Target, a Rieske (2Fe-2S) protein from Calditrichota: MSAGWIKAAPARKVKERFGLGIKLNGLSIALFRHGGKVYALKNRCSHQGAPIHDGYVKEGYAVCPHHQWQFRLSDGAFINNEHIKLPTYPVREEDGIIYILLDNNRNEE

Starting nanobody binder, numbered sequentially along its chain: QVQLVESGGGLVQAGGSLRLSCAASGFTTSIDVMAWYRQAPGKEREWVAAIADDDGATKYADSVKGRFTISRDNAKNTVYLQMNSLKPEDTAVYYCYVDARDNYWGQGTQVTVSA

The two are predicted to dock like this:
């Protein structure tokens, strides 16, 4: 496994439809399975927002049940304004384990 | 058109049980998820439990796990919430919610749990 990939969860715990919340290095992450593939999003919609992992998958979106906000699993885009995005993370599933790529050196510029 | 009719609310002593029902009708498309929410006085509405239409998977808020059970009668498009070991903190208006192409809310049913 390349540098930056971290064991996140057993693959069997990430089921279709409803999300799974995890913490990795202090970061709260929501995992969703859709069509057999696992996606990872930041688990909060705002600095005080409820966790999106309580939500479910609908037509390629994660639906947060607390405020009914919908974010595209592939890139985190908010359904009503695609310029608003939740952070997403690369995911790999190998040997029954979900790995997530975290990068502590991430820069916006 | 689409109707959600809740029933089963009422007054109960702490430790007691209630069963809420929500009959959903008028849907012409498949339902994705049915859920219960609640709103206590002075608080924002909060999610309580959800059930998926396709495989019947369920999910619960931490505050109700082990005490509440969501279930569904697919033939009747009716969702239930069995509430056991009720606490005064469970006092709220409980709302049925359906996600099917559009989002639908019931008018709510009052649950009051006395100490």
């Amino acid at each position: 496994m390349s540098a930056g990939w971290i064991k996140a969860a057993p693959a069997r715990k990430v089921k279709e439809r409803f999300g799974l919340g995890i913490k990795l290095n202090g970061l709260s992450i929501a995992l969703f399975r859709h069509g057999g593939k696992v996606y990872a999003l930041k688990n909060r919609c705002s600095h005080q927002g409820a966790p999106i992992h309580d939500g479910y998958v609908k037509e390629g979106y994660a639906v947060c049940p607390h405020h009914q906000w919908q974010f595209r699993l592939s890139d985190g885009a908010f359904i009503n304004n695609e310029h608003i995005k939740l952070p997403t993370y690369p995911v790999r599933e190998e040997d029954g384990i979900i790995y997530i790529l975290l990068d502590n050196n991430r820069n916006e510029e | 058109q689409v109707q959600l009719v809740e029933s089963g609310g009422g007054l109960v002593q702490a430790g007691g049980s209630l069963r809420l029902s929500c009959a959903a009708s008028g849907f012409t498309t498949s339902i994705d998820v049915m859920a219960w929410y609640r709103q206590a006085p002075g608080k924002e509405r909060e999610w309580v439990a959800a059930i998926a239409d396709d495989d019947g998977a369920t999910k619960y808020a931490d505050s109700v796990k082990g005490r509440f059970t969501i279930s569904r009668d697919n033939a009747k498009n009716t969702v239930y919430l069995q509430m056991n070991s009720l606490k005064p903190e469970d006092t709220a208006v409980y709302y049925c919610y359906v996600d099917a192409r559009d989002n639908y809310w019931g008018q709510g049913t009052q649950v009051t749990v006395s100490a």

Nothing here is measured in the laboratory: all structures and all effects on binding are model predictions.

## Mutant 1

Predicted affinity after K59Y/Y97N/A100L/R101W is greatly reduced relative to the starting design, the first reference. In the reference, binder Lys59 in CDR2 lies against target Phe18 and His53 and hydrogen-bonds to the backbone of Gly19 and His53. Binder Tyr97 in CDR3 rests on target Gln68, while binder Ala100 and Arg101 only graze target Lys58. The mutant cannot be placed reliably on the target, so its own contacts are unknown.

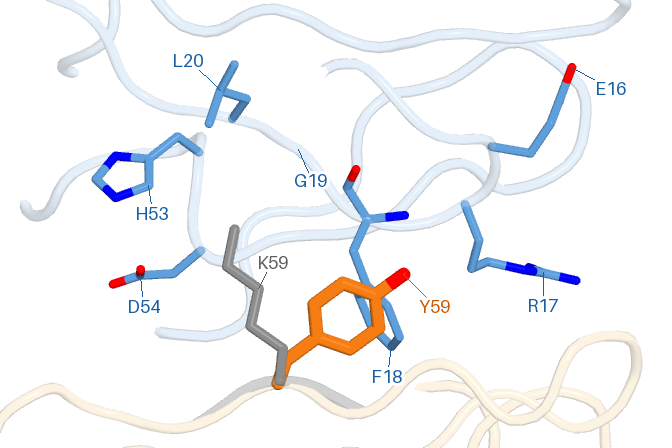
K59Y, overlaid on the reference pose near target Phe18, Gly19 and His53, with the old side chain gray, the new one orange and target residues blue. Dashes in these pictures mark polar contacts in a single prediction; the description keeps to bonds found in a majority of the models.

## Mutant 2

The predicted effect of R101K on binding is neutral. Either side chain at this CDR3 position only brushes target Lys58, so the exchange keeps the positive charge and alters little at the interface. The reference stands.

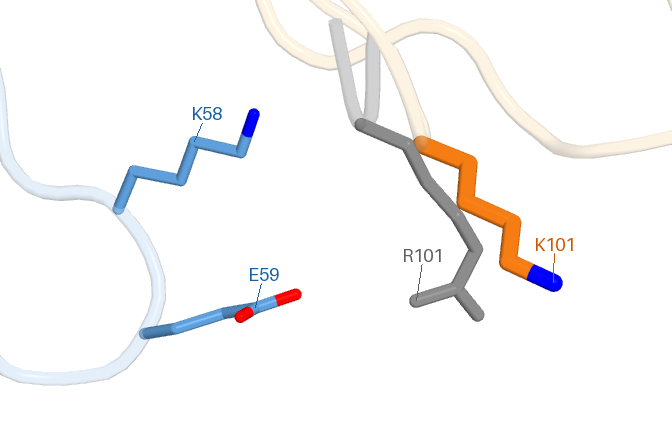
R101K beside target Lys58 and Glu59.

## Mutant 3

I51P/K59S/Y97L amounts to a large predicted downgrade to binding, and no dependable complex emerges. Serine is probably too short to reach the target backbone as binder Lys59 does, and leucine removes the ring beside target Gln68. Binder Ile51 hardly meets target Phe18, but proline there could distort the strand leading into the CDR2 loop.

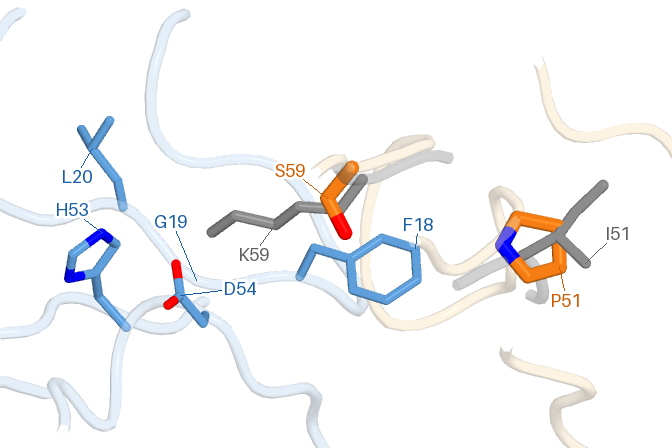
K59S and I51P, overlaid on the reference pose near target Phe18, Gly19 and His53.

## Mutant 4

The expected effect of D32L/K59N/Y97D on affinity is strongly detrimental. Binder Asp32 in CDR1 forms a salt bridge with target Arg17 and lies against Lys58, and leucine offers no charge to complement either. Binder positions 59 and 97 also become shorter. With the pose uncertain, the three contributions cannot be separated.

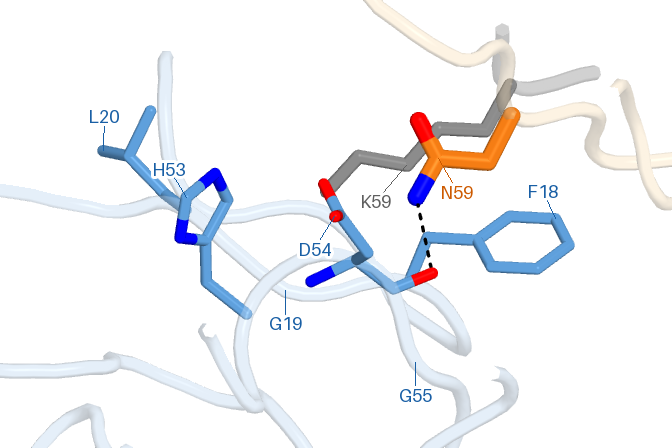
K59N near target Phe18, Gly19 and His53.

## Mutant 5

Modelled affinity after D32L/V33T/K59Q/A100V is sharply reduced, again without a reliable pose. Binder Tyr97 is intact this time, so replacing it is not required for such a loss. The mutant gives up the charges of binder Asp32 and Lys59 and puts a hydroxyl where binder Val33 makes a nonpolar contact with target Tyr56.

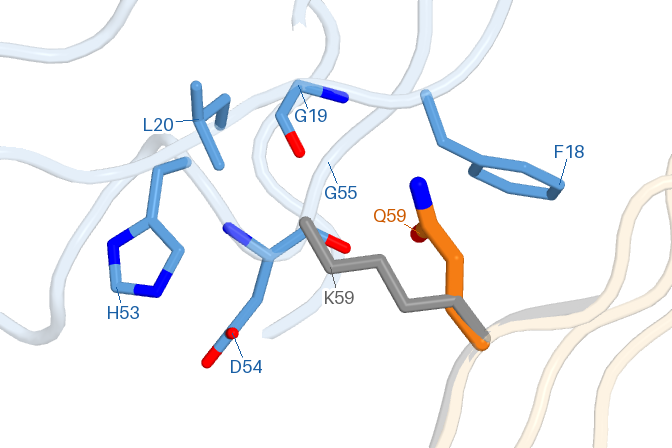
K59Q, overlaid on the reference pose near target Phe18, Gly19 and His53.

## Mutant 6

The computed effect of A52I/Y97F/D99L on binding is strongly negative, and the binder's placement is unresolved. In the reference, binder Asp99 in CDR3 hydrogen-bonds to target Tyr56 and forms a salt bridge with Lys58. Leucine can do neither, which is a plausible cause. The added bulk at binder position 52, against target Arg17 and Phe18, and the hydroxyl lost from binder Tyr97 may also matter.

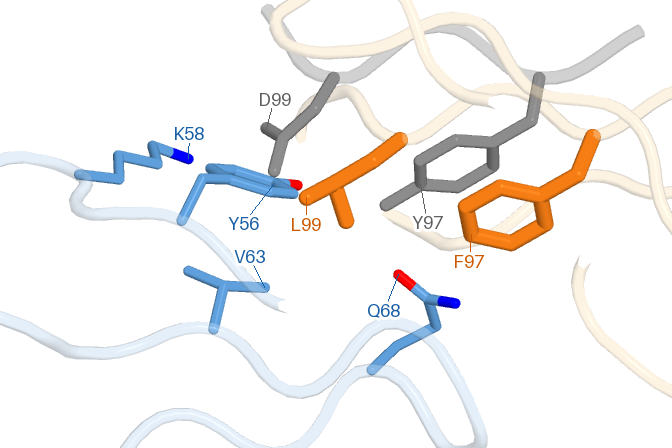
D99L and Y97F near target Tyr56, Lys58 and Gln68.

## Mutant 7

V33F/D54F/D99W is a major downgrade to predicted binding. Aromatic rings replace the small binder Val33 and two binder aspartates, Asp54 and Asp99, which pair with target Arg17 and Lys58 respectively. No trustworthy pose results, perhaps because of crowding and the removal of both salt bridges. The starting design remains the reference.

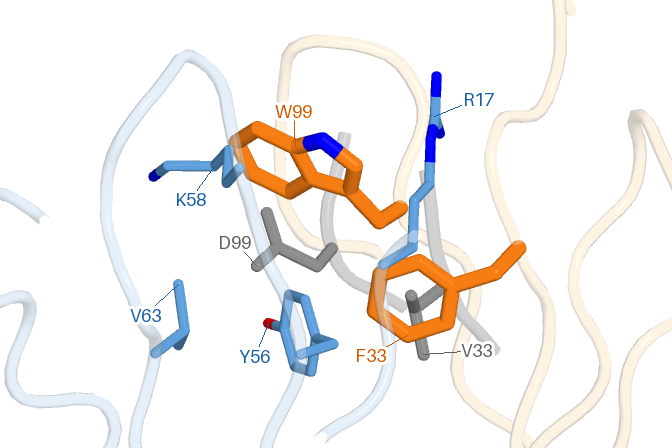
D99W and V33F near target Arg17, Tyr56 and Lys58.

## Mutant 8

The predicted effect of A50F/T58S/K59R on affinity is beneficial. In CDR2, Ala50 touches only target Phe18, whereas Phe50 also reaches Gly55, Tyr56 and Pro65. Binder Arg59 keeps both backbone hydrogen bonds, though not the lysine's packing, and binder Ser58 has no lasting contact. Binder Tyr37 adds packing against target Gln68, while binder Asp99 loses its packing on target Tyr56.

Better filling of a largely nonpolar patch may explain the gain, but no mutation is isolated. This mutant becomes the reference.

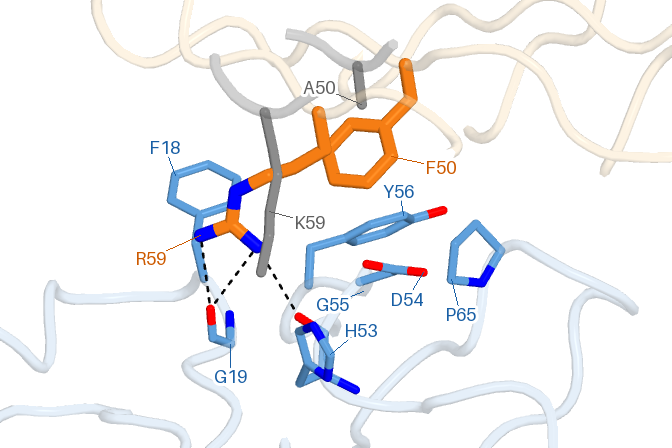
K59R and A50F among target Phe18, Gly19, His53, Tyr56 and Pro65.

## Mutant 9

Predicted affinity after D55T is reduced. Binder Asp55 in CDR2 has no persistent target contact, and threonine merely skims target Phe18, so the contacts do not explain the result. The aspartate may support the loop's shape or supply favorable negative charge.

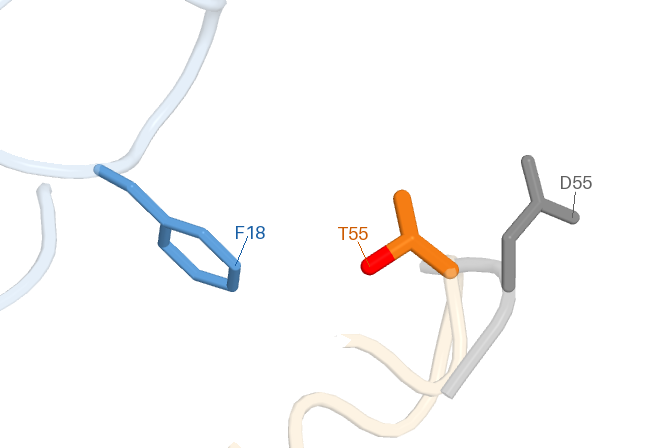
D55T near target Phe18.

## Mutant 10

The modelled effect of D32S/D99W/A100Q on binding is strongly negative. Binder Ser32 loses the salt bridge to target Arg17. Binder Trp99 still lies against target Lys58, but without the salt bridge or the hydrogen bond to Tyr56. The backbone hydrogen bond from binder position 100 to target Lys58 also disappears. Extra packing by binder Asp54 and Arg59 apparently cannot make up for these polar losses.

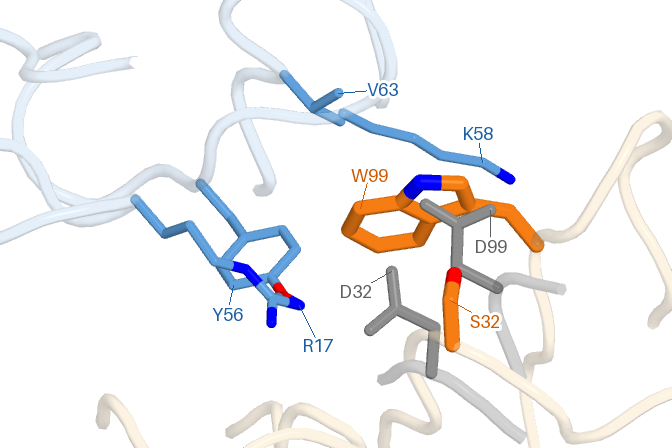
D99W and D32S near target Arg17, Tyr56 and Lys58.

## Mutant 11

V33P/F50A/A57S represents a steep predicted downgrade to binding, with no credible pose. The mutant removes the ring of binder Phe50 and adds a hydroxyl where binder Ala57 meets target Phe18. Proline may also strain the binder backbone at position 33, opposite target Tyr56. Any of these could contribute.

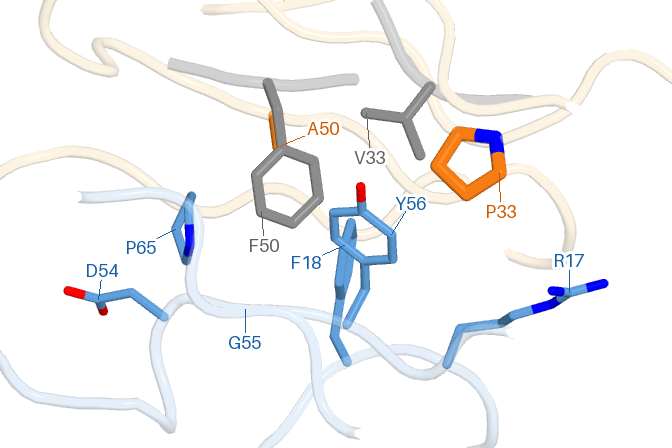
F50A and V33P near target Phe18, Tyr56 and Pro65.

## Mutant 12

The expected effect of A52P/D54V/R59L/Y97S on affinity is highly detrimental. Valine cannot keep binder Asp54's salt bridge to target Arg17, and leucine lacks the hydrogen-bond donors of binder Arg59. Proline constrains CDR2, and serine removes the ring beside target Gln68. The complex is too uncertain to show which change matters most.

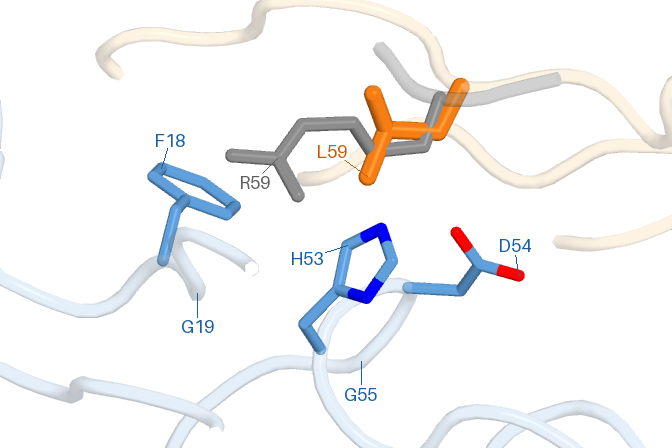
R59L near target Phe18, Gly19 and His53.

## Mutant 13

Computed affinity after F50A/D53A/R59K/N103Q is essentially unchanged. Binder Ala50 retains only target Phe18, while binder Lys59 keeps both backbone hydrogen bonds and also packs against Phe18. Binder Gln103 in CDR3 reaches target Gln68, binder Tyr97 gains a hydrogen bond to target Tyr56, and binder position 53 stays clear of the interface.

These gains may offset the smaller side chain at position 50 and an unfavorable approach of binder Asp32 to target Glu59. Phe50 is thus dispensable in this combination, but the reference is kept.

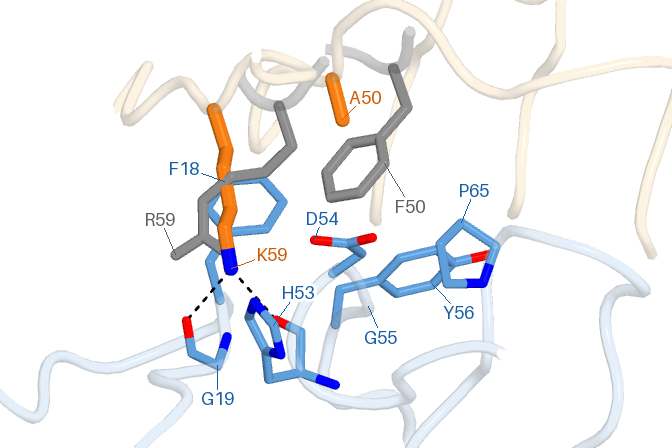
R59K and F50A among target Phe18, Gly19, His53, Tyr56 and Pro65.

## Mutant 14

The predicted effect of D32W/F50R/A100G on binding is strongly negative. Binder Trp32 lies against target Arg17 and Lys58 but forms no salt bridge, and binder Gly100 loses the backbone hydrogen bond to Lys58. Binder Arg50 trades the ring's broad packing for a hydrogen bond to the backbone of target Asp54, suggesting that charge is a poor fit in this nonpolar patch. Binder Arg59 gains a salt bridge to target Asp54 but releases His53.

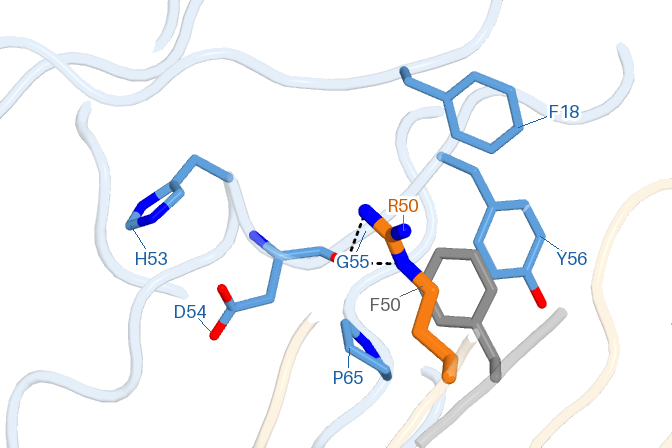
F50R near target Phe18, Asp54, Tyr56 and Pro65.

## Mutant 15

V33M/A52V/R59Q/A100E is a large downgrade to modelled binding. Binder Met33 and Val52 preserve the contacts with target Tyr56 and Phe18 respectively. Binder Gln59, shorter and neutral, loses the hydrogen bonds to target Gly19 and His53. Binder Glu100 loses the backbone hydrogen bond to target Lys58 and, despite its charge, forms no salt bridge. The last two changes are the likelier causes.

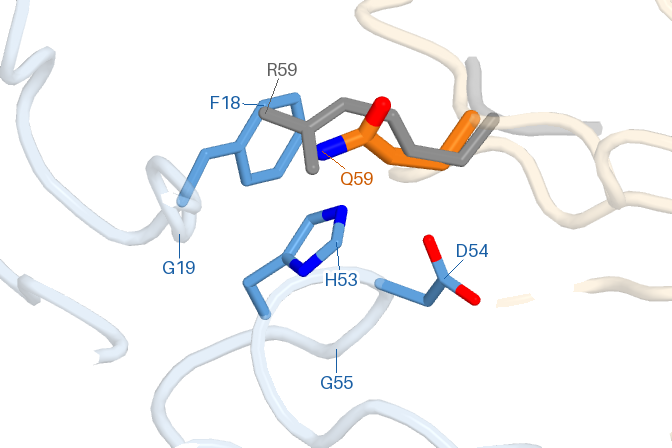
R59Q near target Phe18, Gly19 and His53.

## Mutant 16

The computed effect of D32T/V33Y/F50L on affinity is severely detrimental. Binder Thr32 joins Tyr33 against target Tyr56, and its salt bridge to Arg17 is gone. Binder Leu50 reaches only target Pro65. Binder Ala57, Tyr97 and Asp99 also lose packing, which suggests a wider loosening of the interface.

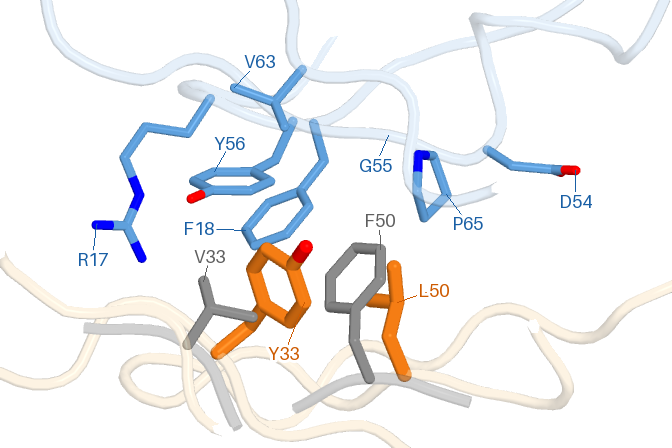
F50L and V33Y among target Phe18, Tyr56 and Pro65.

## Mutant 17

Predicted affinity after D32E/Y97T/D99N/A100L is reduced. Binder Glu32 switches its salt bridge from target Arg17 to Lys58, while binder Asn99 and Thr97 retain only glancing contacts. Binder Leu100 finds new packing on target Tyr56, Val63, Pro65 and Gln68, and its backbone hydrogen bond moves from Lys58 to Gln68. This may cushion the loss of Asp99's interactions, but the mutant does not replace the reference.

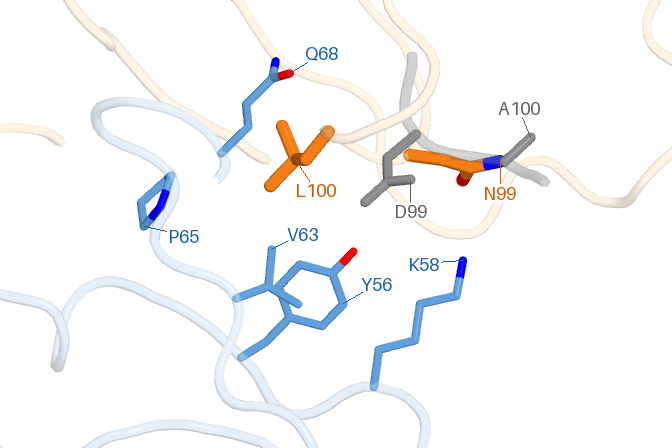
A100L and D99N near target Tyr56, Lys58, Val63, Pro65 and Gln68, with the reference binder overlaid on the new pose.

## Mutant 18

The modelled effect of A57G on binding is positive. Removing this CDR2 methyl group leaves the position almost out of contact with target Phe18. Binder Arg59 now packs against that ring and gives up both backbone hydrogen bonds. Glycine may let the loop settle more comfortably around Phe18, although the contacts alone do not account for the gain. This mutant becomes the reference.

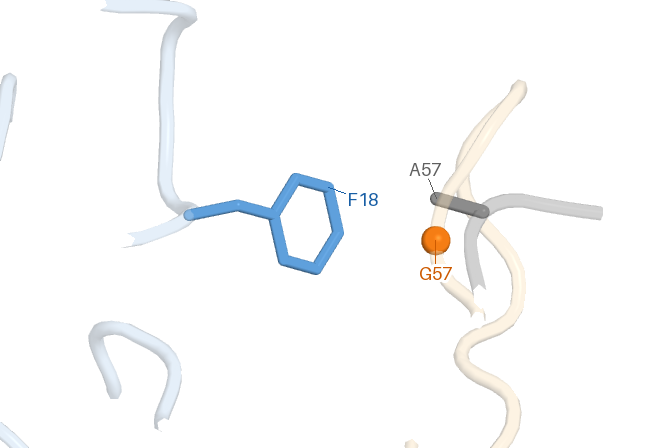
A57G beside target Phe18.

## Mutant 19

A52L/D53S/R101K/N103Q is a predicted upgrade to binding. Where binder Ala52 touches only target Phe18, Leu52 spans Arg17, Phe18 and Tyr56, although binder Asp54 loses its packing on Phe18. Binder Ser53 stays away from the target, and binder Lys101 and Gln103 remain marginal. Leucine's wider packing is the likeliest explanation, but it is not tested alone. All four mutations are carried forward.

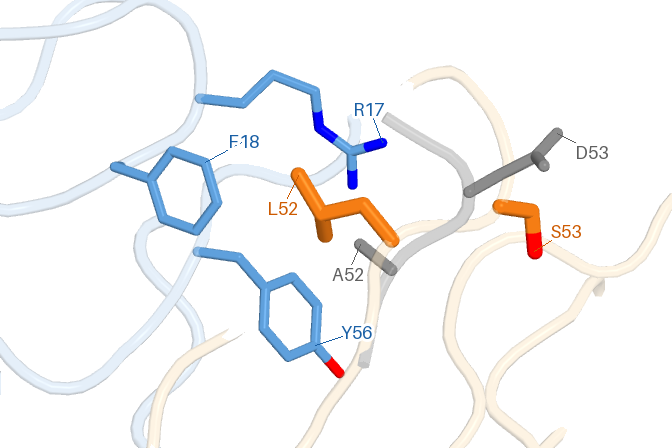
A52L and D53S near target Arg17, Phe18 and Tyr56.

## Final design and target preferences

Mutant 19 is the best design overall, with a confidently modelled interface and far better predicted binding than the start. It carries A50F/A52L/D53S/A57G/T58S/K59R/R101K/N103Q.

Final sequence: QVQLVESGGGLVQAGGSLRLSCAASGFTTSIDVMAWYRQAPGKEREWVAFILSDDGGSRYADSVKGRFTISRDNAKNTVYLQMNSLKPEDTAVYYCYVDAKDQYWGQGTQVTVSA

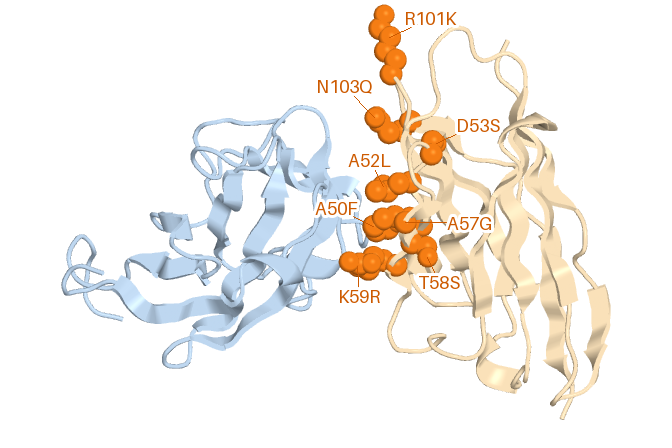
The final complex, with the target pale blue, the binder pale orange and side chains that differ from the start as orange spheres.

The predictions favor nonpolar packing around target Phe18 and Tyr56, here from binder Val33, Phe50 and Leu52, with glycine at binder position 57. Binder position 59 appears to prefer a long, positive side chain, lysine or arginine, even though its backbone hydrogen bonds prove dispensable. Aromatic binder residues Tyr37, Trp47, Tyr97 and Trp105 cover the surface around target Pro65 and Gln68; of these, only Tyr97 is varied.

The predictions also favor acidic partners for the target's basic residues: binder Asp32 and Asp54 for Arg17, and binder Asp99 for Lys58, with a hydrogen bond to Tyr56. Binder Ala100 adds a backbone hydrogen bond to target Lys58, while binder positions 53, 101 and 103 tolerate the changes tried.

The predictions disfavor replacing those three aspartates, neutral residues at binder position 59, arginine at 50, and proline at 33, 51 or 52. These cautions come from combined mutations and are therefore inferences. Only D55T is unfavorable in isolation, showing that a binder residue without a steady target contact can still matter.